Antibody mutations against a HicB family antitoxin

The starting design is an antibody Fv: VH: QVQLVQSGAEVRKPGASVTVSCKTSGYTFTRRNIVWVRQAPGQGLEWMGVIDPKSGETYFAQKFKGRVTLTRDTSTSTVFMELSSLRSDDTAIYYCARALGYGPKHPYYTRFNFWGQGTLVTVSS VL: DIVMTQSPLSLPVTPGEAASISCRSSQSLDKGGGLIFLDWYLQKPGQSPQLLIYLASNRHTGVPHRFSGSGSGTEFTLKISRVEAEDVGVYYCMQFYHPPTFGQGTKVEIK

Its target is a type II toxin-antitoxin system HicB family antitoxin: MNRQYTLQYWLDDDWYVGRLLEVPGVFSQAPTLEELKENIKEVYQLMMEDELEDLMLKNKDFKELELTI

Predicted complex (target, then binder):
Amino acid sequence: MNRQYTLQYWLDDDWYVGRLLEVPGVFSQAPTLEELKENIKEVYQLMMEDELEDLMLKNKDFKELELTI
Amino acid sequence: QVQLVQSGAEVRKPGASVTVSCKTSGYTFTRRNIVWVRQAPGQGLEWMGVIDPKSGETYFAQKFKGRVTLTRDTSTSTVFMELSSLRSDDTAIYYCARALGYGPKHPYYTRFNFWGQGTLVTVSS
Amino acid sequence: DIVMTQSPLSLPVTPGEAASISCRSSQSLDKGGGLIFLDWYLQKPGQSPQLLIYLASNRHTGVPHRFSGSGSGTEFTLKISRVEAEDVGVYYCMQFYHPPTFGQGTKVEIK
Repeated sequence: MNRQYTLQYWLDDDWYVGRLLEVPGVFSQAPTLEELKENIKEVYQLMMEDELEDLMLKNKDFKELELTI
Repeated sequence: QVQLVQSGAEVRKPGASVTVSCKTSGYTFTRRNIVWVRQAPGQGLEWMGVIDPKSGETYFAQKFKGRVTLTRDTSTSTVFMELSSLRSDDTAIYYCARALGYGPKHPYYTRFNFWGQGTLVTVSS
Repeated sequence: DIVMTQSPLSLPVTPGEAASISCRSSQSLDKGGGLIFLDWYLQKPGQSPQLLIYLASNRHTGVPHRFSGSGSGTEFTLKISRVEAEDVGVYYCMQFYHPPTFGQGTKVEIK
């Protein structure tokens, strides 16, 4: 299920800069709004990967299985 | 388990060059920028520069332009930092770290959440 | 380049007491949209630096809630509500608008 997020954006020194309102730490910049949207989606994924990587380093008391949704 | 593992300590004379390697593992090498930060004995942290491993593009602090070179080898997931024309005040621990910055021209380099162990470079006459 | 100035440079504390570290930038780090271009790092003795706070006030994963960051414009503060022995080390603010620059560091010690 896809969630809808709010992209807030503005111009800084002729670059589009933007952030997700609902998700702290997801922000990026680009020369065009369309590139900004793509960069924001990538940063969101990278941030989720970072959180998982950090959690796995700090908590190793779990088992794993694959679940198809 | 993301890891950044650096090459061992180096000793050099003034005027020489040194190369420090930073081998990454536990993630897709080309999906994150690598920054370099140094720390002289008893001193604070100093940001040196960054490489985008996918494109090979680099950006340096003004102090290091012309003396530092960053390269990468995608087949080994390794970044290399070369510092030339060494002086005694280049004696420091050199760190690589993984960043989350984006954008082509003035990217934001932030959230250094994974660091190498550091490499001591000693420059003595 | 943006100059980052920390105070104090040395901060002896008694365990269980609060600590406060200030960081000032030579220009505003609040560049629109509520983004504040500031991270905080801790370097424990003999270790590599570790990320504590990003975007001035967001705790990195696994950072204890006794750490909090605040501030805007040119003035920023890191607070430790109840200092523990493991909190000893040097604290750095870093601005990352461009190019990244660190403050001088604040050495926190148990007295």

All structures and binding effects here are computed, and none has been tested by experiment. Numbering is sequential along each chain. Antibody residues carry VH or VL; the others belong to the target.

The Fv spans two surfaces. Along an acidic helix, VH R31, VH R32 and VH R98 form salt bridges among E49, D50 and E53, while VH L100 rests on L46. On the strands, VH Y108, VL L35, VL L55 and VL F96 gather around F27, and the CDR-L1 backbone hydrogen-bonds to W10 and R19.

Mutant 1. Q: What does VH G101N do in CDR-H3? A: Predicted binding is improved, and this becomes the running best. Glycine has no steady contact, and asparagine only brushes V43 and L46. However, neighbouring VH Y102 leaves E42, packs against F27 and gains hydrogen bonds to G25 and S28, suggesting that the mutation works by reshaping the loop.

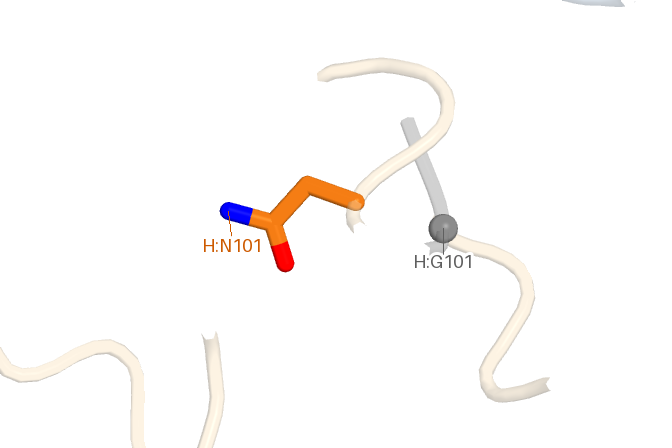
VH G101N, with no target residue near enough to draw; close-ups show old side chains gray, new ones orange and target residues blue. The close-ups each come from a single predicted structure, whose polar contacts are dashed; the text goes by what most predictions agree on, which may be fewer bonds.

Mutant 2. Q: How do VH R98K, VH L100M, VL K31S and VL G32D fare? A: The modelled interaction gets much weaker. In CDR-H3, methionine adds packing with V43, but lysine keeps only the D50 salt bridge, losing E53. In CDR-L1, aspartate meets W10, while serine gives up the D12 salt bridge and W10 hydrogen bond. Lost charge pairing may outweigh the added packing.

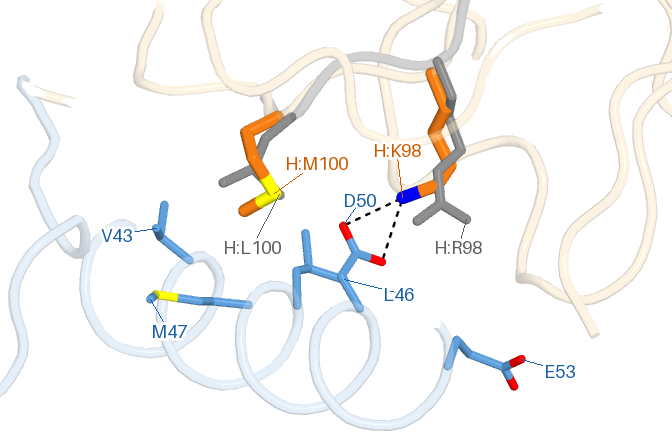
VH L100M and VH R98K with V43, L46, D50 and E53.

Mutant 3. Q: What comes of VH K105R, VH H106Q, VH R111I and VH N113T, all in CDR-H3? A: They are predicted to diminish binding greatly. Arginine adds contact with P31, glutamine hydrogen-bonds to S28 and Q29, and isoleucine stays against M47. Threonine, however, loses asparagine's hydrogen bonds to D50 and D54, and VH Y102 loses its bond to S28. Either loss could contribute.

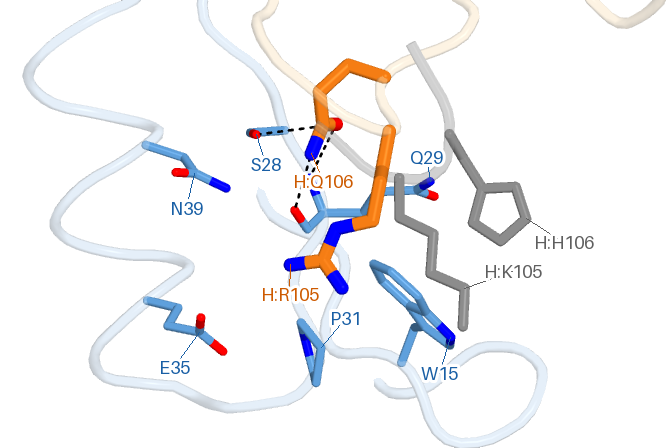
VH K105R and VH H106Q with W15, S28, Q29 and P31.

Mutant 4. Q: What about VH R98F, VH F114Y, VL G33L and VL L55V? A: The predicted effect is strongly negative. Phenylalanine cannot replace the salt bridges to D50 and E53, and tyrosine only grazes the helix that VH F114 lies against. Valine in CDR-L2 loses G25. New leucine contacts with Q8 and W10 apparently cannot compensate.

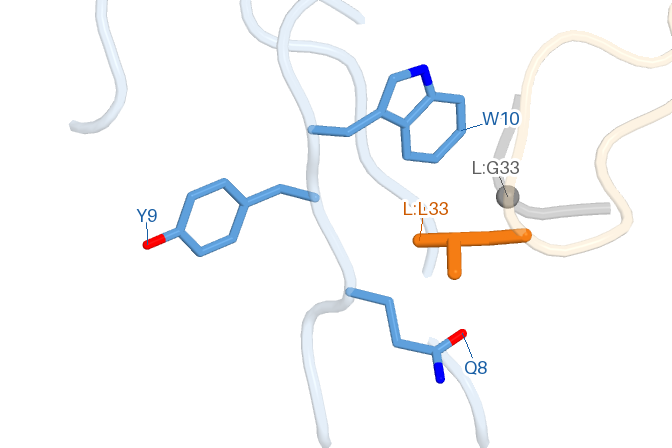
VL G33L with Q8, Y9 and W10.

Mutant 5. Q: What happens with VH R32L, VH K105W, VL G34Y and VL T61W? A: Predicted binding is sharply reduced. The aromatics add packing, including against P31, W10 and K58. But leucine in CDR-H1 forfeits the E49 and D50 salt bridges, and VL K31 and VL G33 lose their backbone hydrogen bonds. Bulk seems a poor substitute for these polar contacts.

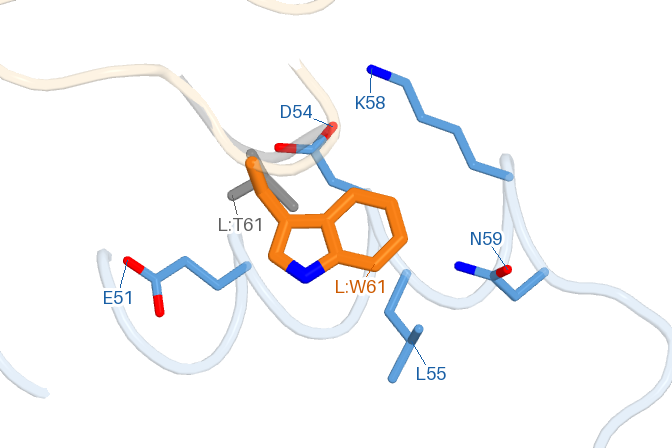
VL T61W with E51, D54, L55 and K58.

Mutant 6. Q: How do VH G26R, VH R32Y, VH Y102F and VL G33Y compare with the running best? A: The modelled interaction gets weaker. VH Y32 preserves the hydrogen bond to the L46 backbone but lacks the charge to pair with E49 and D50, a plausible cost. VH F102 has no hydroxyl to offer G25. VH R26 only skims E53, and VL Y33 adds packing against W10.

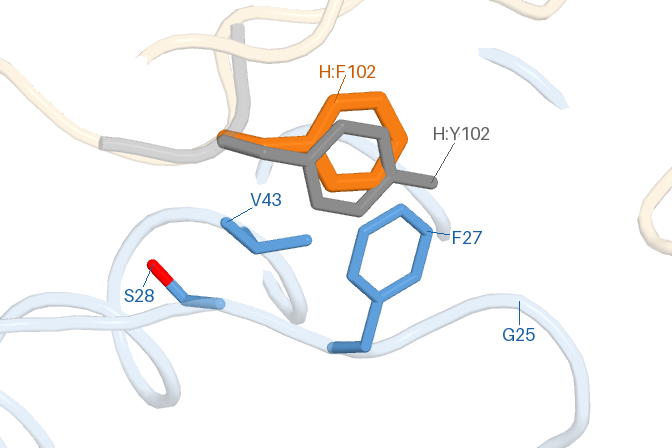
VH Y102F with G25, F27, S28 and V43.

Mutant 7. Q: What follows from VH Y102F, VH K105N, VH F114R and VL F37I? A: Predicted binding is essentially unchanged, so the running best stays. VH F102 still meets F27 and V43, while VH R114 trades packing for salt bridges to E53 and D54. These may offset asparagine's looser contact with W15 and isoleucine's loss of F27.

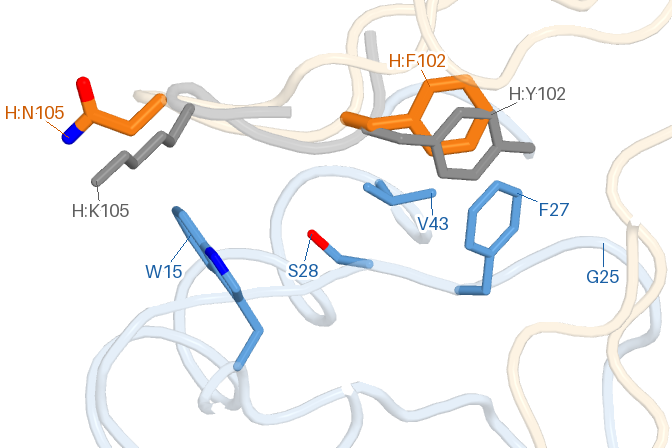
VH Y102F and VH K105N with W15, G25, F27 and V43.

Mutant 8. Q: What does VH K105R do alone? A: It is predicted to be harmless but no real help, and is not kept. Arginine retains lysine's contact with W15, adding a D13 salt bridge and a backbone hydrogen bond to Q29. The contacts do not explain why these additions bring no gain.

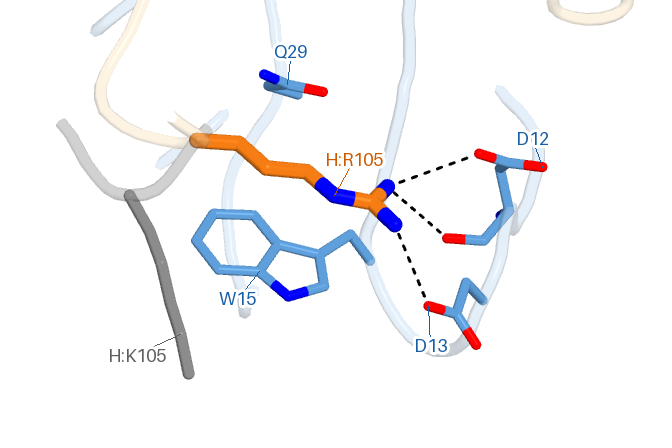
VH K105R with D12, D13, W15 and Q29.

Mutant 9. Q: How about VH R111I, VL G32I, VL G33T and VL Y97S? A: The set is predicted to be very harmful. The antibody can no longer be placed reliably, so new contacts are unknown. The original residues lie by M47, W10, R19 and D12, respectively. Two branched side chains replacing glycines may strain CDR-L1.

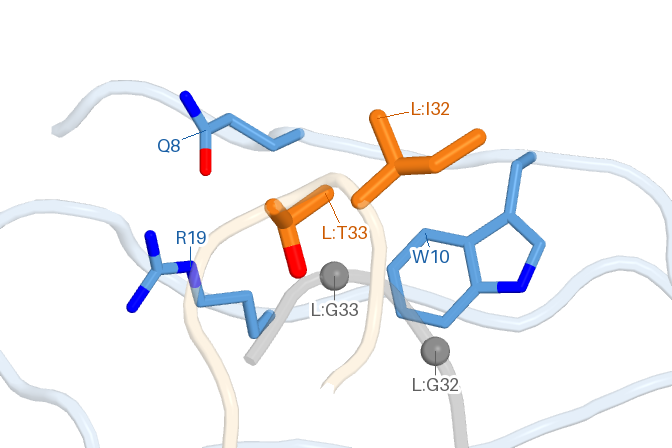
VL G33T and VL G32I with Q8, W10 and R19.

Mutant 10. Q: What is the effect of VH R32A, VH H106T, VH R111S and VH N113L? A: Predicted binding is greatly reduced, and the binding position becomes uncertain. The mutations remove side chains that bond to E49, D50 and D54, along with those near Q29 and M47. Stripping the acidic helix of polar partners is a possible cause.

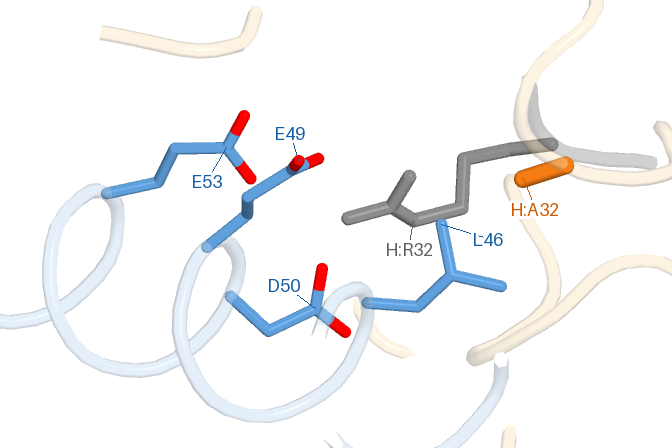
VH R32A, laid onto the earlier design's pose, with L46, E49, D50 and E53.

Mutant 11. Q: Where do VH K105P, VH H106G, VH Y109E and VL F37L lead? A: The modelled interaction gets far weaker. Proline keeps little of the W15 contact, glycine and glutamate only graze the strands, and leucine loses F27. Farther away, VH R32 and VH R98 each lose a salt bridge, hinting that an altered CDR-H3 backbone shifts the wider fit.

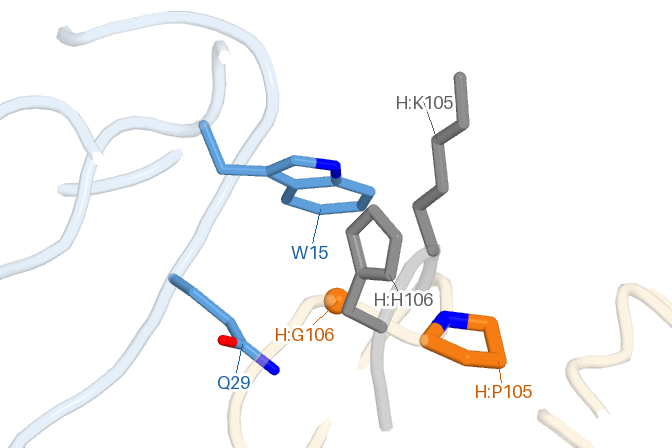
VH K105P and VH H106G with W15 and Q29.

Mutant 12. Q: What results from VH K105R, VH H106N, VL A56L and VL Y97R? A: They are predicted to boost binding, and all four join VH G101N in the running best. VH R105 keeps W15, reaches P31, hydrogen-bonds to Q29 through its backbone and pairs with E35. Where histidine only brushes Q29, VH N106 hydrogen-bonds to S28 and the Q29 backbone. Neither new VL residue makes steady contact, so the CDR-H3 pair is the likelier source, though it is not tested separately.

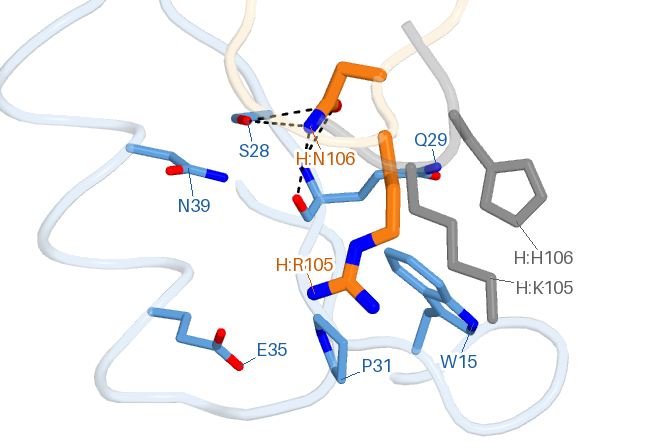
VH K105R and VH H106N with W15, S28, Q29, P31 and E35.

Mutant 13. Q: What does VH R98P do at the base of CDR-H3? A: Its predicted effect is strongly negative. The salt bridges to D50 and E53 vanish, VH R32 lets go of L46, and VH N113 loses its bond to D50. This arginine probably anchors the helix, although proline may also distort the loop.

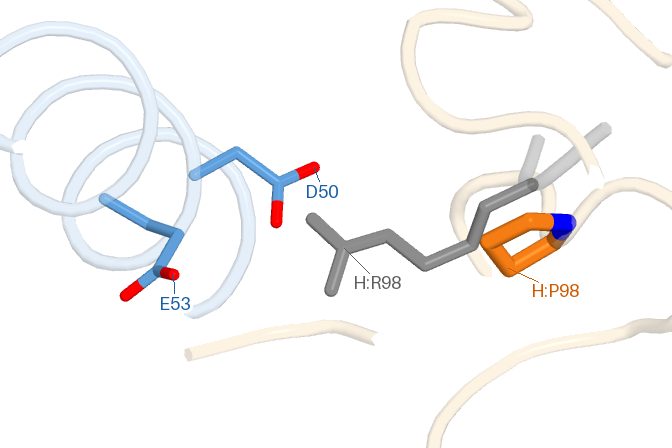
VH R98P with D50 and E53.

Mutant 14. Q: How does VL F37L in CDR-L1 fare alone? A: Predicted binding is about unchanged, and the mutation is not carried forward. Leucine sits against F27 as phenylalanine does, so an aromatic ring appears unnecessary here. This suggests that the drop in mutant 11 involves its VH mutations.

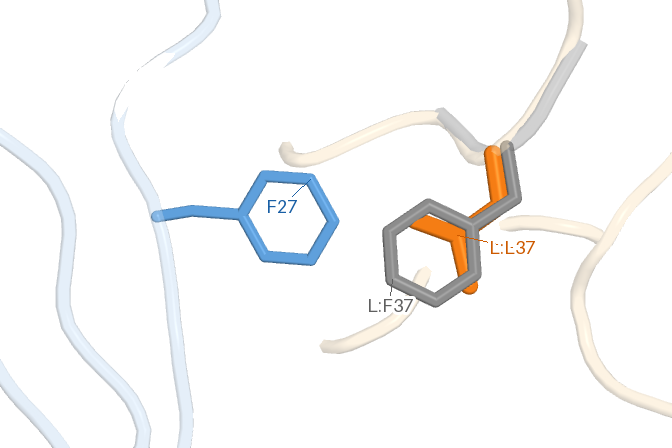
VL F37L with F27.

Mutant 15. Q: What about VH R32Y, VH N106Q, VH Y108H and VL K31I? A: They are predicted to diminish binding substantially. Tyrosine loses the salt bridges to E49 and D50, and isoleucine the one to D12. In CDR-H3, glutamine and histidine retain some packing, but the hydrogen bonds from these positions to S28 and Q29 disappear. The cost may be spread over both target surfaces.

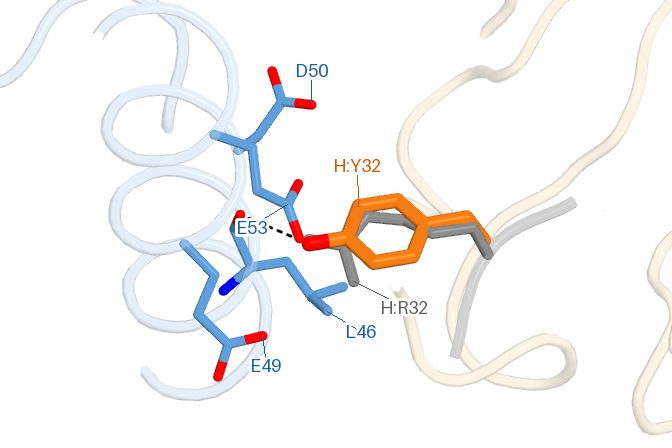
VH R32Y with L46, E49, D50 and E53.

Mutant 16. Q: What happens with VL G32V alone? A: It is predicted to be very harmful, and no dependable arrangement of the complex emerges. Glycine only skims W10, so lost contact hardly explains this. CDR-L1 may need glycine's small size or backbone freedom, which would also fit the aspartate in mutant 2 and the isoleucine in mutant 9.

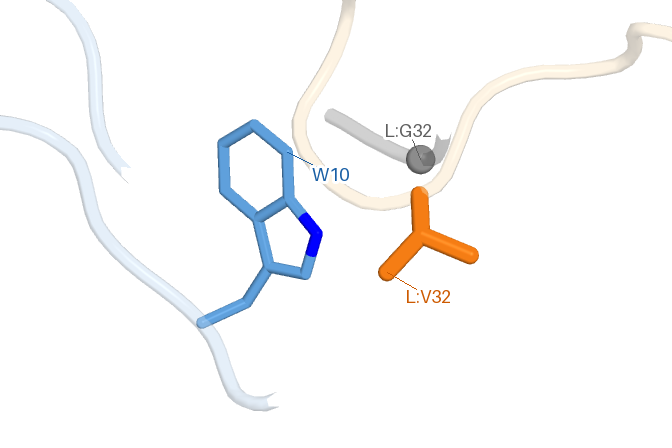
VL G32V with W10.

Mutant 17. Q: What do VH G103T, VH R105W, VL K31N and VL N58F do together? A: Predicted binding is much reduced. Threonine settles against N39, tryptophan adds A30, and phenylalanine in CDR-L2 meets P24. Yet the salt bridges from VH R105 to E35 and VL K31 to D12 are gone, and VH Y102 leaves F27. The added packing, and a new bridge from VL R97 to D12, apparently fall short.

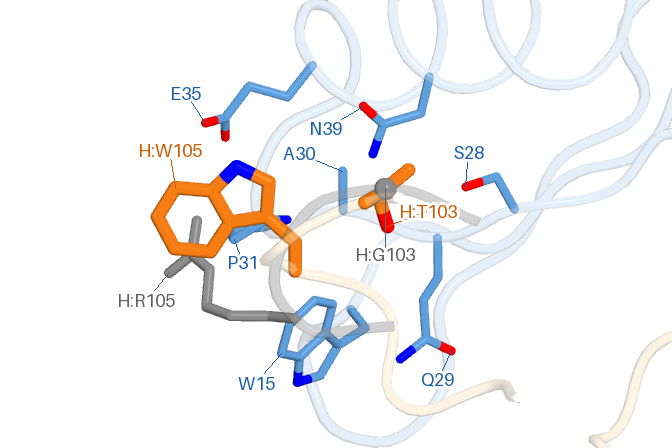
VH R105W and VH G103T with W15, A30, P31, E35 and N39.

The overall best is mutant 12, carrying VH G101N, VH K105R, VH H106N, VL A56L and VL Y97R. Its predicted binding is greatly improved over the start, and its interface is modelled with confidence.

Its sequence is: VH: QVQLVQSGAEVRKPGASVTVSCKTSGYTFTRRNIVWVRQAPGQGLEWMGVIDPKSGETYFAQKFKGRVTLTRDTSTSTVFMELSSLRSDDTAIYYCARALNYGPRNPYYTRFNFWGQGTLVTVSS VL: DIVMTQSPLSLPVTPGEAASISCRSSQSLDKGGGLIFLDWYLQKPGQSPQLLIYLLSNRHTGVPHRFSGSGSGTEFTLKISRVEAEDVGVYYCMQFRHPPTFGQGTKVEIK

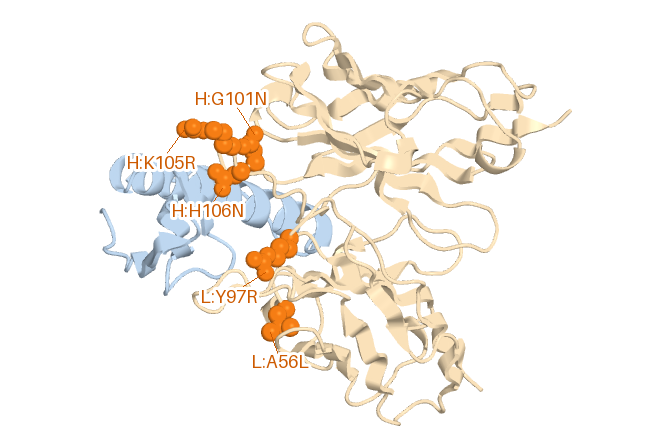
The final complex, with the target pale blue, the antibody pale orange and side chains that differ from the start as orange spheres.

Along the acidic helix, the predictions favor positive charge and hydrogen-bond donors: VH R31, VH R32 and VH R98 facing E42, E49, D50 and E53, and VH N113 bonding to D50 and D54. Of these, only VH R98 is mutated alone.

On the strands, they favor a hydrophobic cluster around F27, including VH Y102, VH Y108, VL L35, VL L55 and VL F96, with phenylalanine or leucine at VL position 37. In CDR-H3, they favor VH N101, apparently for loop shape, and the combination containing VH R105 and VH N106, which reaches W15, S28, Q29 and E35. In CDR-L1, they favor keeping VL K31 opposite D12 and glycine at VL position 32.

The changes to avoid, by these predictions, are trading salt bridges for hydrophobic bulk, putting proline at VH position 98 and giving VL G32 a side chain. Extra contacts alone are a poor guide to stronger predicted binding.